# Designing a minibinder against a Uma2 family endonuclease

An exposed strand poses two chemical problems: its backbone groups need hydrogen-bond partners, while the nonpolar side chains beside them need close-fitting cover. A helical binder, whose backbone is largely bonded to itself, must supply both through side chains. This site on a Uma2 family endonuclease from Myxococcota combined such strands with loops and several acidic residues.

Target sequence: MVAELIDGELHLQPRPSIPHASAASRLFGILFDPFSRGRGGPGGWTFLFQPELHFGVEPDILVPDLAGWRRERLPELPDAPFLTLAQDWVCEIVSPGTSAVDRGRKRRIYARESVGHLWLVDPLAKVVEIYRLHSGRWTEVATFEGNAVVRAEPFDAIELDLAILWER

Starting 80-residue minibinder: MKLTKKQATKIAIKALRKHAKKVDPDGKDPIFVKLIKKQEKRIRKYVDEAPDDEVNELAEALIPAAAVIRRGWKWLKEQR

Here is the predicted structure of the unmutated complex.
Amino acid sequence: MVAELIDGELHLQPRPSIPHASAASRLFGILFDPFSRGRGGPGGWTFLFQPELHFGVEPDILVPDLAGWRRERLPELPDAPFLTLAQDWVCEIVSPGTSAVDRGRKRRIYARESVGHLWLVDPLAKVVEIYRLHSGRWTEVATFEGNAVVRAEPFDAIELDLAILWER
Amino acid sequence: MKLTKKQATKIAIKALRKHAKKVDPDGKDPIFVKLIKKQEKRIRKYVDEAPDDEVNELAEALIPAAAVIRRGWKWLKEQR
């Protein structure tokens, strides 16, 4: 289980299912070379897997599945157990047993902290929903399903083959 | 062995209070007094609502969760 503070309250998140863990690992792998290393893509990003992020004075402590920062905002990783710098991109992968209410509260916190993009990935439904923050509100810019090959903000410099996320 | 809900709650609250003392040793900071009571209430709710066969696993998760909470409280104290 992973511990979070949402609106200052303790929330324990269940262990990832195998589909959840697989989708997270594969998505990270797809994005890392082109966007973190600049191999086959523009680079310019730093990604962390399940980082502990501290926001506000409640406090809020969130542990998203994946997070990304533009490298100029996070040029070096500190020797620290958590960050207080809001990410530019966040990905939450849906698991059985997670609360829709808790996901809604986390989305409001990410908006408050000015996170630029949010991906919601459901590996059982095989759906990727992409949101961009605009004027403090989430705008759904795309929803992709199944085995589509897509270009998805903010990583639209590459084609993303969704079938890779659901491979068995 | 199998923990009762009462035993699991006691273990989790003891862990929380141990970590809280590292942040507020005198127990007199009104901000942390309020935060501690809020988390104790949340822990009781978690244990009360858990299925009986998940109580041990929950207690094992709540112990390290107290350290996560302490990290957040320590950072807030250092900002003041």
């Amino acid at each position: 289980m992973v511990a979070e503070l949402i609106d200052g309250e303790l929330h324990l998140q269940p262990r990832p299912s195998i589909p959840h863990a697989s989708a997270a690992s594969r998505l990270f792998g797809i994005l890392f070379d082109p966007f973190s290393r600049g191999r086959g893509g523009p680079g310019g990003w730093t990604f962390l897997f399940q980082p502990e992020l501290h926001f506000g004075v409640e406090p809020d402590i969130l542990v998203p599945d994946l997070a990304g920062w533009r490298r100029e905002r996070l040029p070096e990783l500190p020797d620290a157990p958590f960050l207080t710098l809001a990410q530019d991109w966040v990905c939450e992968i849906v698991s059985p047993g997670t609360s829709a209410v808790d996901r809604g509260r986390k989305r409001r916190i990410y908006a408050r902290e000015s996170v630029g993009h949010l991906w919601l990935v459901d590996p059982l439904a095989k759906v990727v929903e992409i949101y961009r923050l605009h004027s403090g509100r989430w705008t759904e810019v795309a929803t992709f399903e199944g085995n589509a090959v897509v270009r998805a903000e903010p990583f639209d410099a590459i084609e993303l083959d969704l079938a890779i996320l659901w491979e068995r | 062995m199998k923990l009762t809900k009462k035993q699991a709650t006691k273990i989790a609250i003891k862990a929380l209070r141990k970590h809280a003392k590292k942040v507020d040793p005198d127990g007199k900071d009104p901000i942390f007094v309020k935060l501690i009571k809020k988390q104790e209430k949340r822990i009781r709710k978690y244990v009360d609502e858990a299925p009986d066969d998940e109580v041990n696993e929950l207690a094992e998760a709540l112990i390290p969760a107290a350290a996560v909470i302490r990290r957040g409280w320590k950072w807030l104290k250092e900002q003041r």

All structures and binding outcomes described here were computed, and none was measured. Each mutant was built on and compared with the template, meaning the best design up to that point.

## Along the target's E9–L12 strand

The first mutant combined Y46->L and A65->G. In binder helix 2, Y46 had rested against target H11 and L12 and hydrogen-bonded to the L12 backbone, while A65 in helix 3 had touched target L10. The pair was predicted to impair binding. L46 lay against target L10 without the hydrogen bond, and G65 only grazed target A3. The missing hydroxyl, the missing methyl or glycine's tendency to loosen helices could each have contributed.

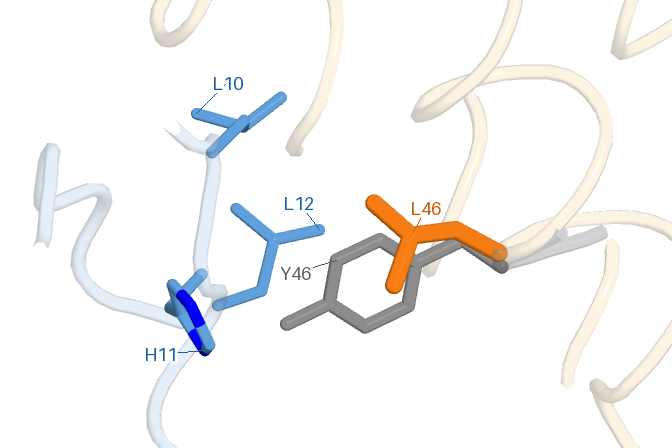
Y46->L, with the old side chain in gray, the new one in orange and target L10, H11 and L12 in blue. Each close-up shows one of several predicted models, with close polar atoms joined by dashes; the text goes by what most predictions agree on, which may be fewer bonds.

Q39->N shortened a helix 2 amide that had hydrogen-bonded to the backbone of target G8 and L10. Predicted binding improved, and this mutant became the template. N39 made the same bonds, so the contacts did not explain the gain. With one fewer rotatable bond, asparagine may have cost less to hold in place.

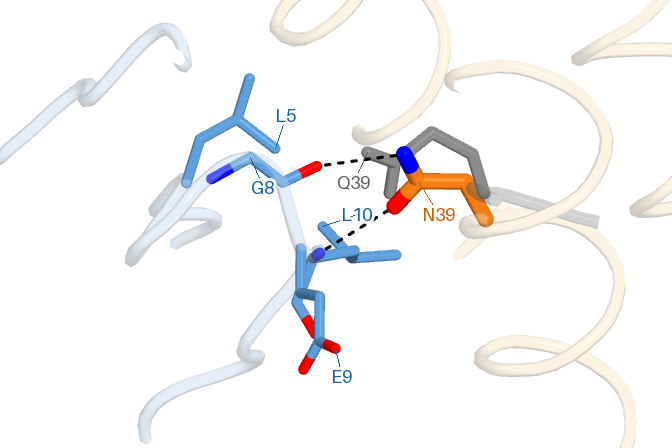
Q39->N beside target L5, G8, E9 and L10.

Next came D52->E, in a binder loop with no lasting target contact, and I69->V in helix 3, where isoleucine had packed against target L5 and L10. Together they were predicted to improve binding, and both were kept. Binder E52 stayed free, and V69 only brushed the two leucines. Elsewhere, binder L35, V68 and W75 gained contacts with target G8, L5 and H54, respectively, while some packing on target P59 and F82 was lost. The smaller valine may have let its neighbors settle closer, although neither change was tested alone.

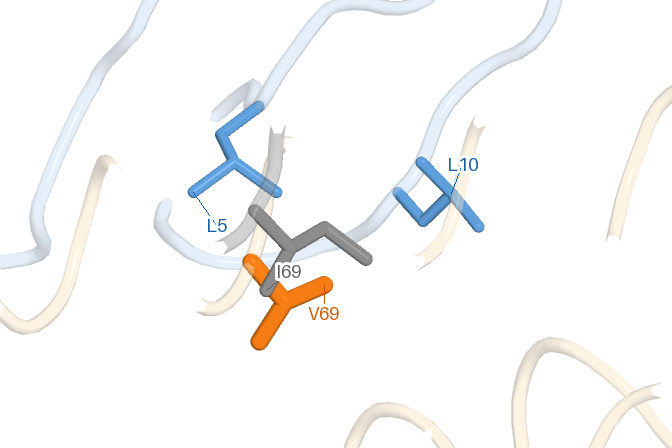
I69->V beside target L5 and L10.

## The patch around target A3, E52 and I61

L35->T and V68->F altered two nonpolar contacts: L35 in helix 2 had touched target G8 and P59, and V68 in helix 3 had sat against target A3, L5 and I61. The mutant was predicted to impair binding severely and was set aside. T35 scarcely reached target G8. F68 added target E4 and E52 to valine's contacts, but binder K38 lost its bond to the target D7 backbone. The ring may have wedged the helices out of position, or threonine may have covered too little.

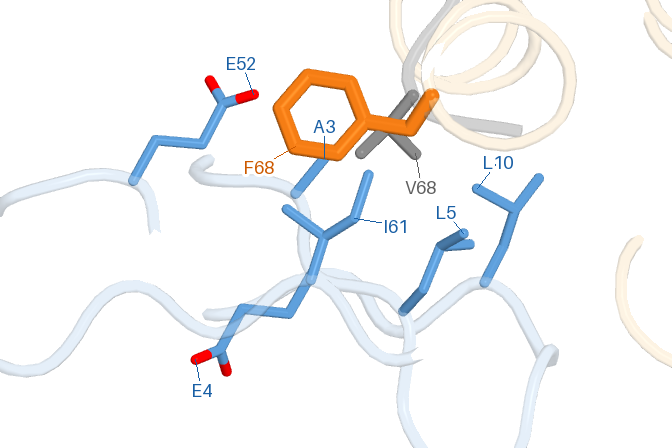
V68->F among target A3, E4, L5, L10, E52 and I61.

Another mutant paired V68->H, on that same patch, with K38->A in helix 2, where lysine had bonded to the target D7 backbone and lain along E9. A large loss of binding was predicted. A38 still touched target E9 but could not make the bond. H68 contacted target A3 and bonded to its backbone, leaving L5 and I61. Both the lost lysine bond and a polar ring on a nonpolar patch were plausible causes.

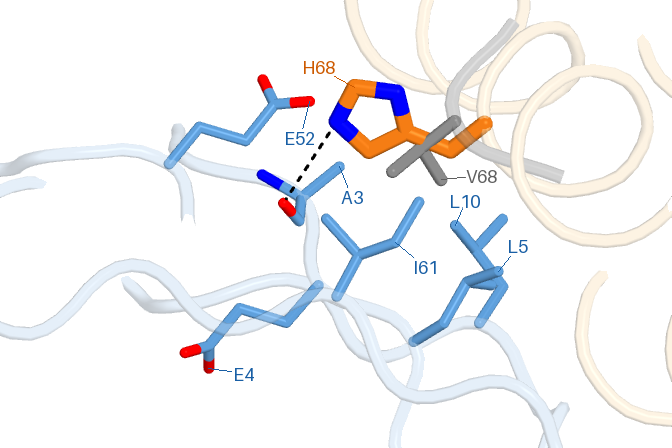
V68->H among target A3, E4, L5, L10, E52 and I61.

V68->K and R71->H moved a positive charge along helix 3. Valine had covered target A3, L5 and I61, and arginine had formed a salt bridge with target E52. Modelled binding was greatly impaired. K68 took over the salt bridge and touched target A3 and I61, while H71 merely skimmed target H54. The relocated ion pair apparently did not compensate for losing arginine, placing a charge by the nonpolar patch, or both.

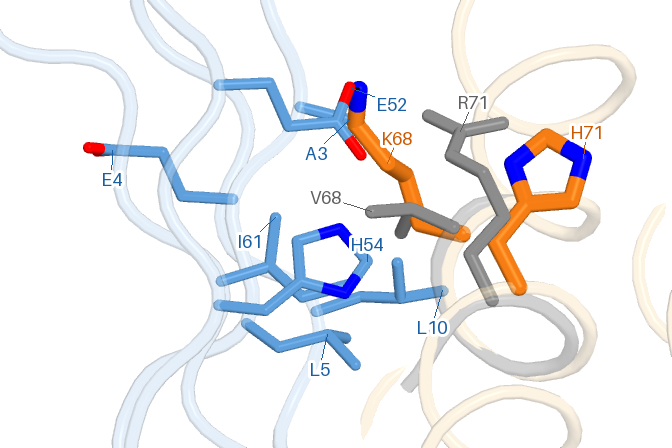
V68->K and R71->H with target A3, E4, L5, L10, E52, H54 and I61.

## The target backbone from D7 to L12

K38->Q and R42->S removed two positive charges from helix 2. K38 had engaged target D7 and E9, while R42 had packed against target L10 and H11, hydrogen-bonding to H11 and the L10 backbone. The changes were predicted to impair binding sharply. Q38 preserved lysine's contacts, whereas S42 bonded only to target E9. Serine's short reach was a likely cause, though reduced charge near this acidic stretch could have implicated either change.

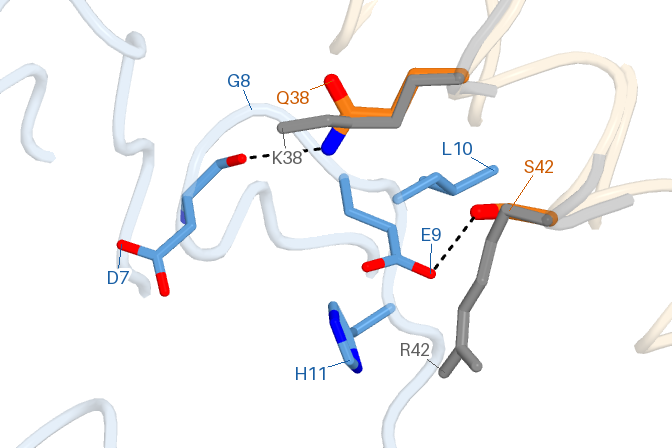
K38->Q and R42->S along target D7, G8, E9, L10 and H11.

Y46->P replaced the tyrosine that had held target H11 and L12, and L58->M replaced a helix 3 leucine in faint contact with target L12. Predicted binding fell far below the template's. P46 made no lasting contact, and M58 only grazed target M1 and L12. Proline offered neither tyrosine's packing nor its hydrogen bond and may have distorted helix 2, although its effect was not isolated.

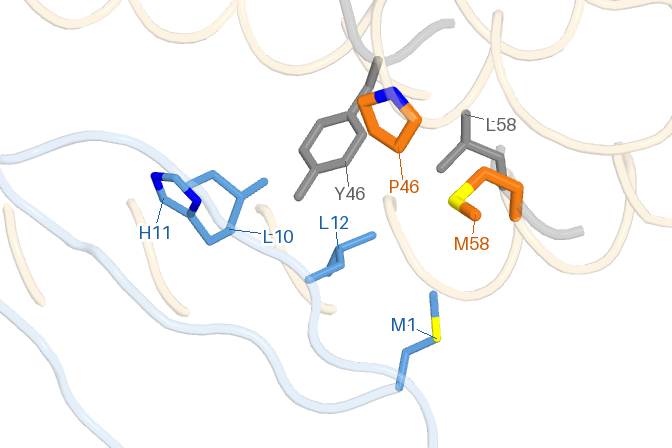
Y46->P and L58->M with target M1, L10, H11 and L12.

## The surface around target L5, L10 and P59

L35->K and G72->D introduced opposite charges. Binder L35 had touched target G8 and P59, and G72 in helix 3 had lain just within reach of target L5, P59 and I61. This combination was predicted to impair binding greatly. The binder could not be placed reliably, so its new contacts were unknown. Aspartate may have been crowded at the glycine position or repelled by target E58, and lysine may have disrupted nonpolar packing.

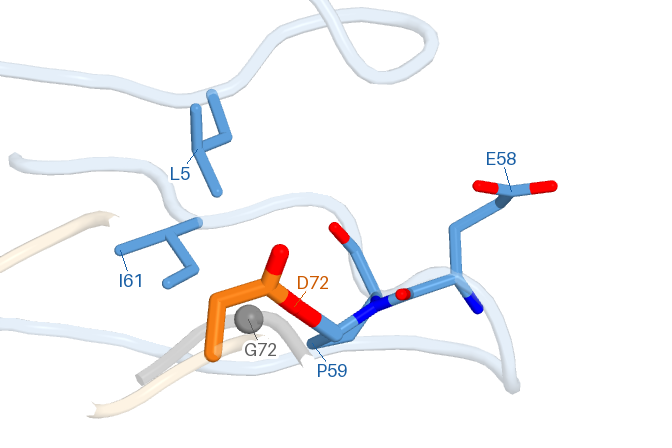
G72->D near target L5, E58, P59 and I61.

V69->T exchanged a methyl for a hydroxyl where the binder had lightly touched target L5 and L10. Computed binding dropped steeply. T69 packed against both leucines, while binder R42 and V68 lost packing on target L10 and L5, respectively. Because threonine and valine are similar in shape, the likely cost was burying a hydroxyl without a partner.

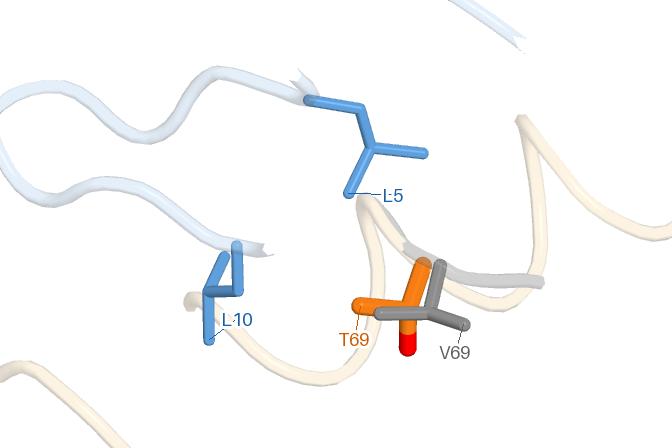
V69->T beside target L5 and L10.

Y46->W and V69->L enlarged both the tyrosine on target H11 and L12 and the valine near target L5 and L10. The prediction was for strongly impaired binding. W46 spread over target L10, H11 and L12 but lacked the backbone bond. L69 packed against target L5 and L10, while binder V68 lost touch with L5. Either the missing bond or crowding by leucine could have outweighed the added packing.

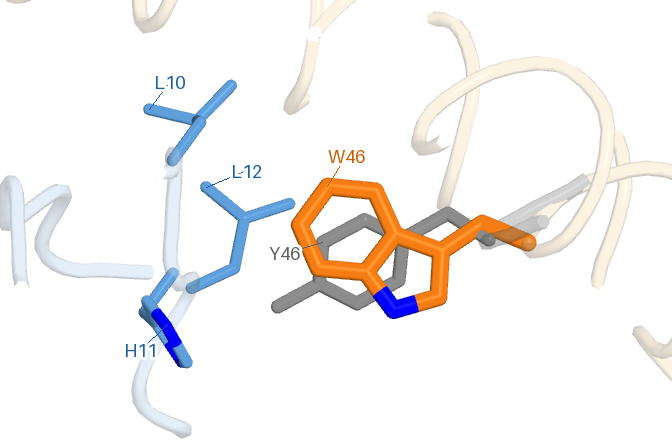
Y46->W beside target L10, H11 and L12.

## The target's H54–P59 segment and the neighboring strand

W75->F changed a helix 3 residue that had packed against target H54, F55 and T84 and hydrogen-bonded to the F55 and G56 backbone. Binding was predicted to stay about the same, and the template kept tryptophan. F75 retained the packing without either bond, suggesting that aromatic cover mattered more here than hydrogen bonding.

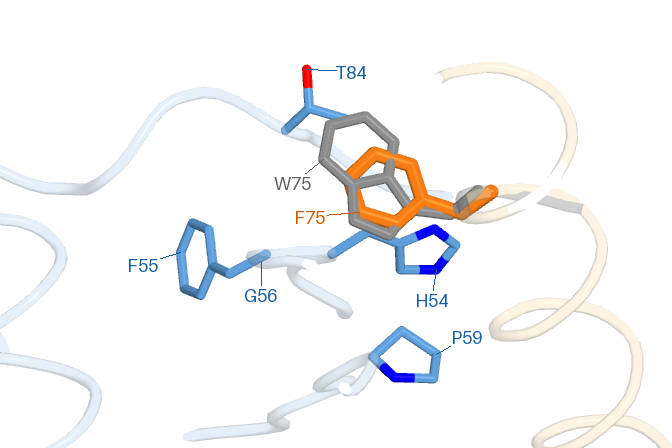
W75->F with target H54, F55, G56, P59 and T84.

L35->F placed a ring where binder leucine had met target G8 and P59. It was predicted to impair binding. F35 touched the same residues, so its own contacts gave no explanation. Binder V68 lost contact with target L5, however, hinting that the extra bulk shifted the fit nearby.

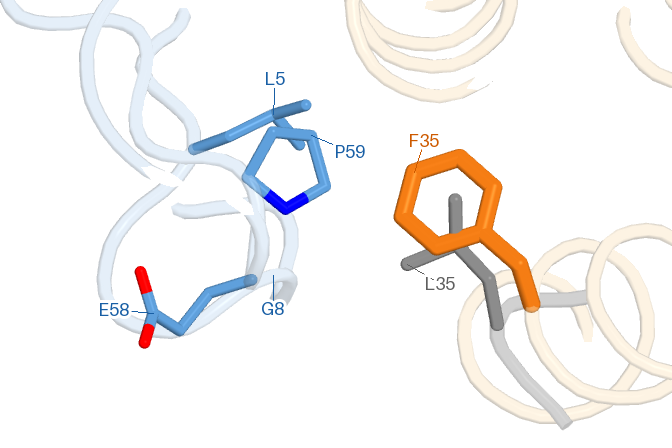
L35->F near target L5, G8, E58 and P59.

R42->Y replaced the binder arginine that had both packed against and bonded to target L10 and H11. The predicted impairment of binding was large. Y42 kept the packing and the bond to target H11, but not the bond to the L10 backbone. Serine had also lacked that bond and the positive charge, so one or both probably accounted for arginine's advantage.

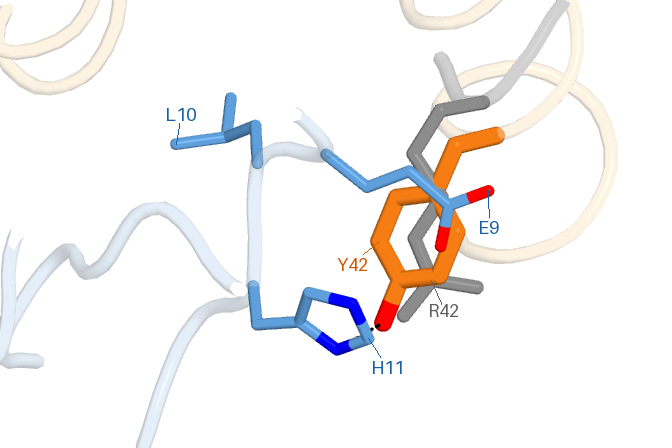
R42->Y beside target E9, L10 and H11.

D48->E altered a helix 2 residue without lasting target contact, and W73->M a helix 3 residue that had just grazed target P59. The pair was predicted to improve binding, and both entered the template. Neither new side chain held a target contact, though binder V68 gained one with target E4. The contacts did little to explain this result. Glutamate and methionine both favor helices and may have steadied the fold.

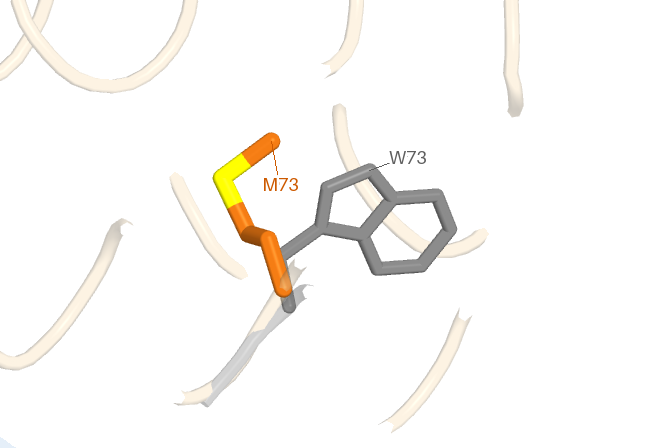
W73->M, with no target residue close enough to be drawn.

## The whole interface

The best design carried Q39->N, D48->E, D52->E, I69->V and W73->M. It was predicted to bind far better than the starting design, with a confidently modelled interface.

Final sequence: MKLTKKQATKIAIKALRKHAKKVDPDGKDPIFVKLIKKNEKRIRKYVEEAPEDEVNELAEALIPAAAVVRRGMKWLKEQR

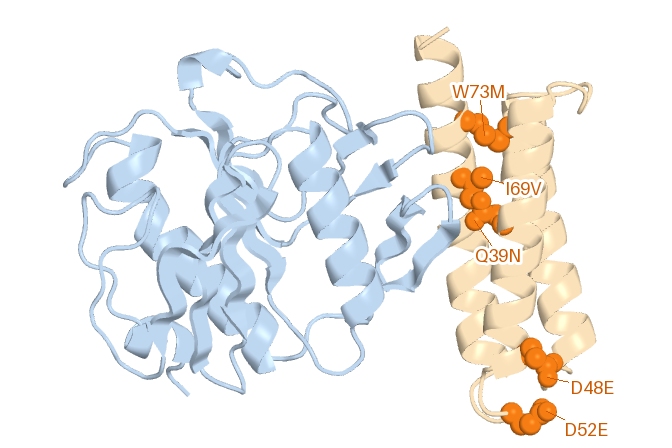
The final complex, with the target in pale blue, the binder in pale orange and side chains that differ from the start as orange spheres.

On binder helix 2, the predictions favored side chains that hydrogen-bonded to the target backbone: K38 to D7, N39 to G8 and L10, R42 to L10, and Y46 to L12. Beside them, leucine suited binder position 35.

On helix 3, they favored compact nonpolar residues, with A65, V68 and V69 facing the surface formed by target A3, L5, L10 and I61. Binder R71 supplied a salt bridge to target E52, and either tryptophan or phenylalanine served at position 75. Binder A61, L62 and L76 added packing but were never varied.

The clearest things to avoid, from single changes, were a hydroxyl at binder position 69 and an aromatic ring at 35 or 42. Paired changes also argued, less directly, against large or polar residues at 68, charges at 35 or 72, and replacing Y46. Overall, the predictions favored preserved bonds to the target's D7–L12 backbone and a compact nonpolar fit over added bulk.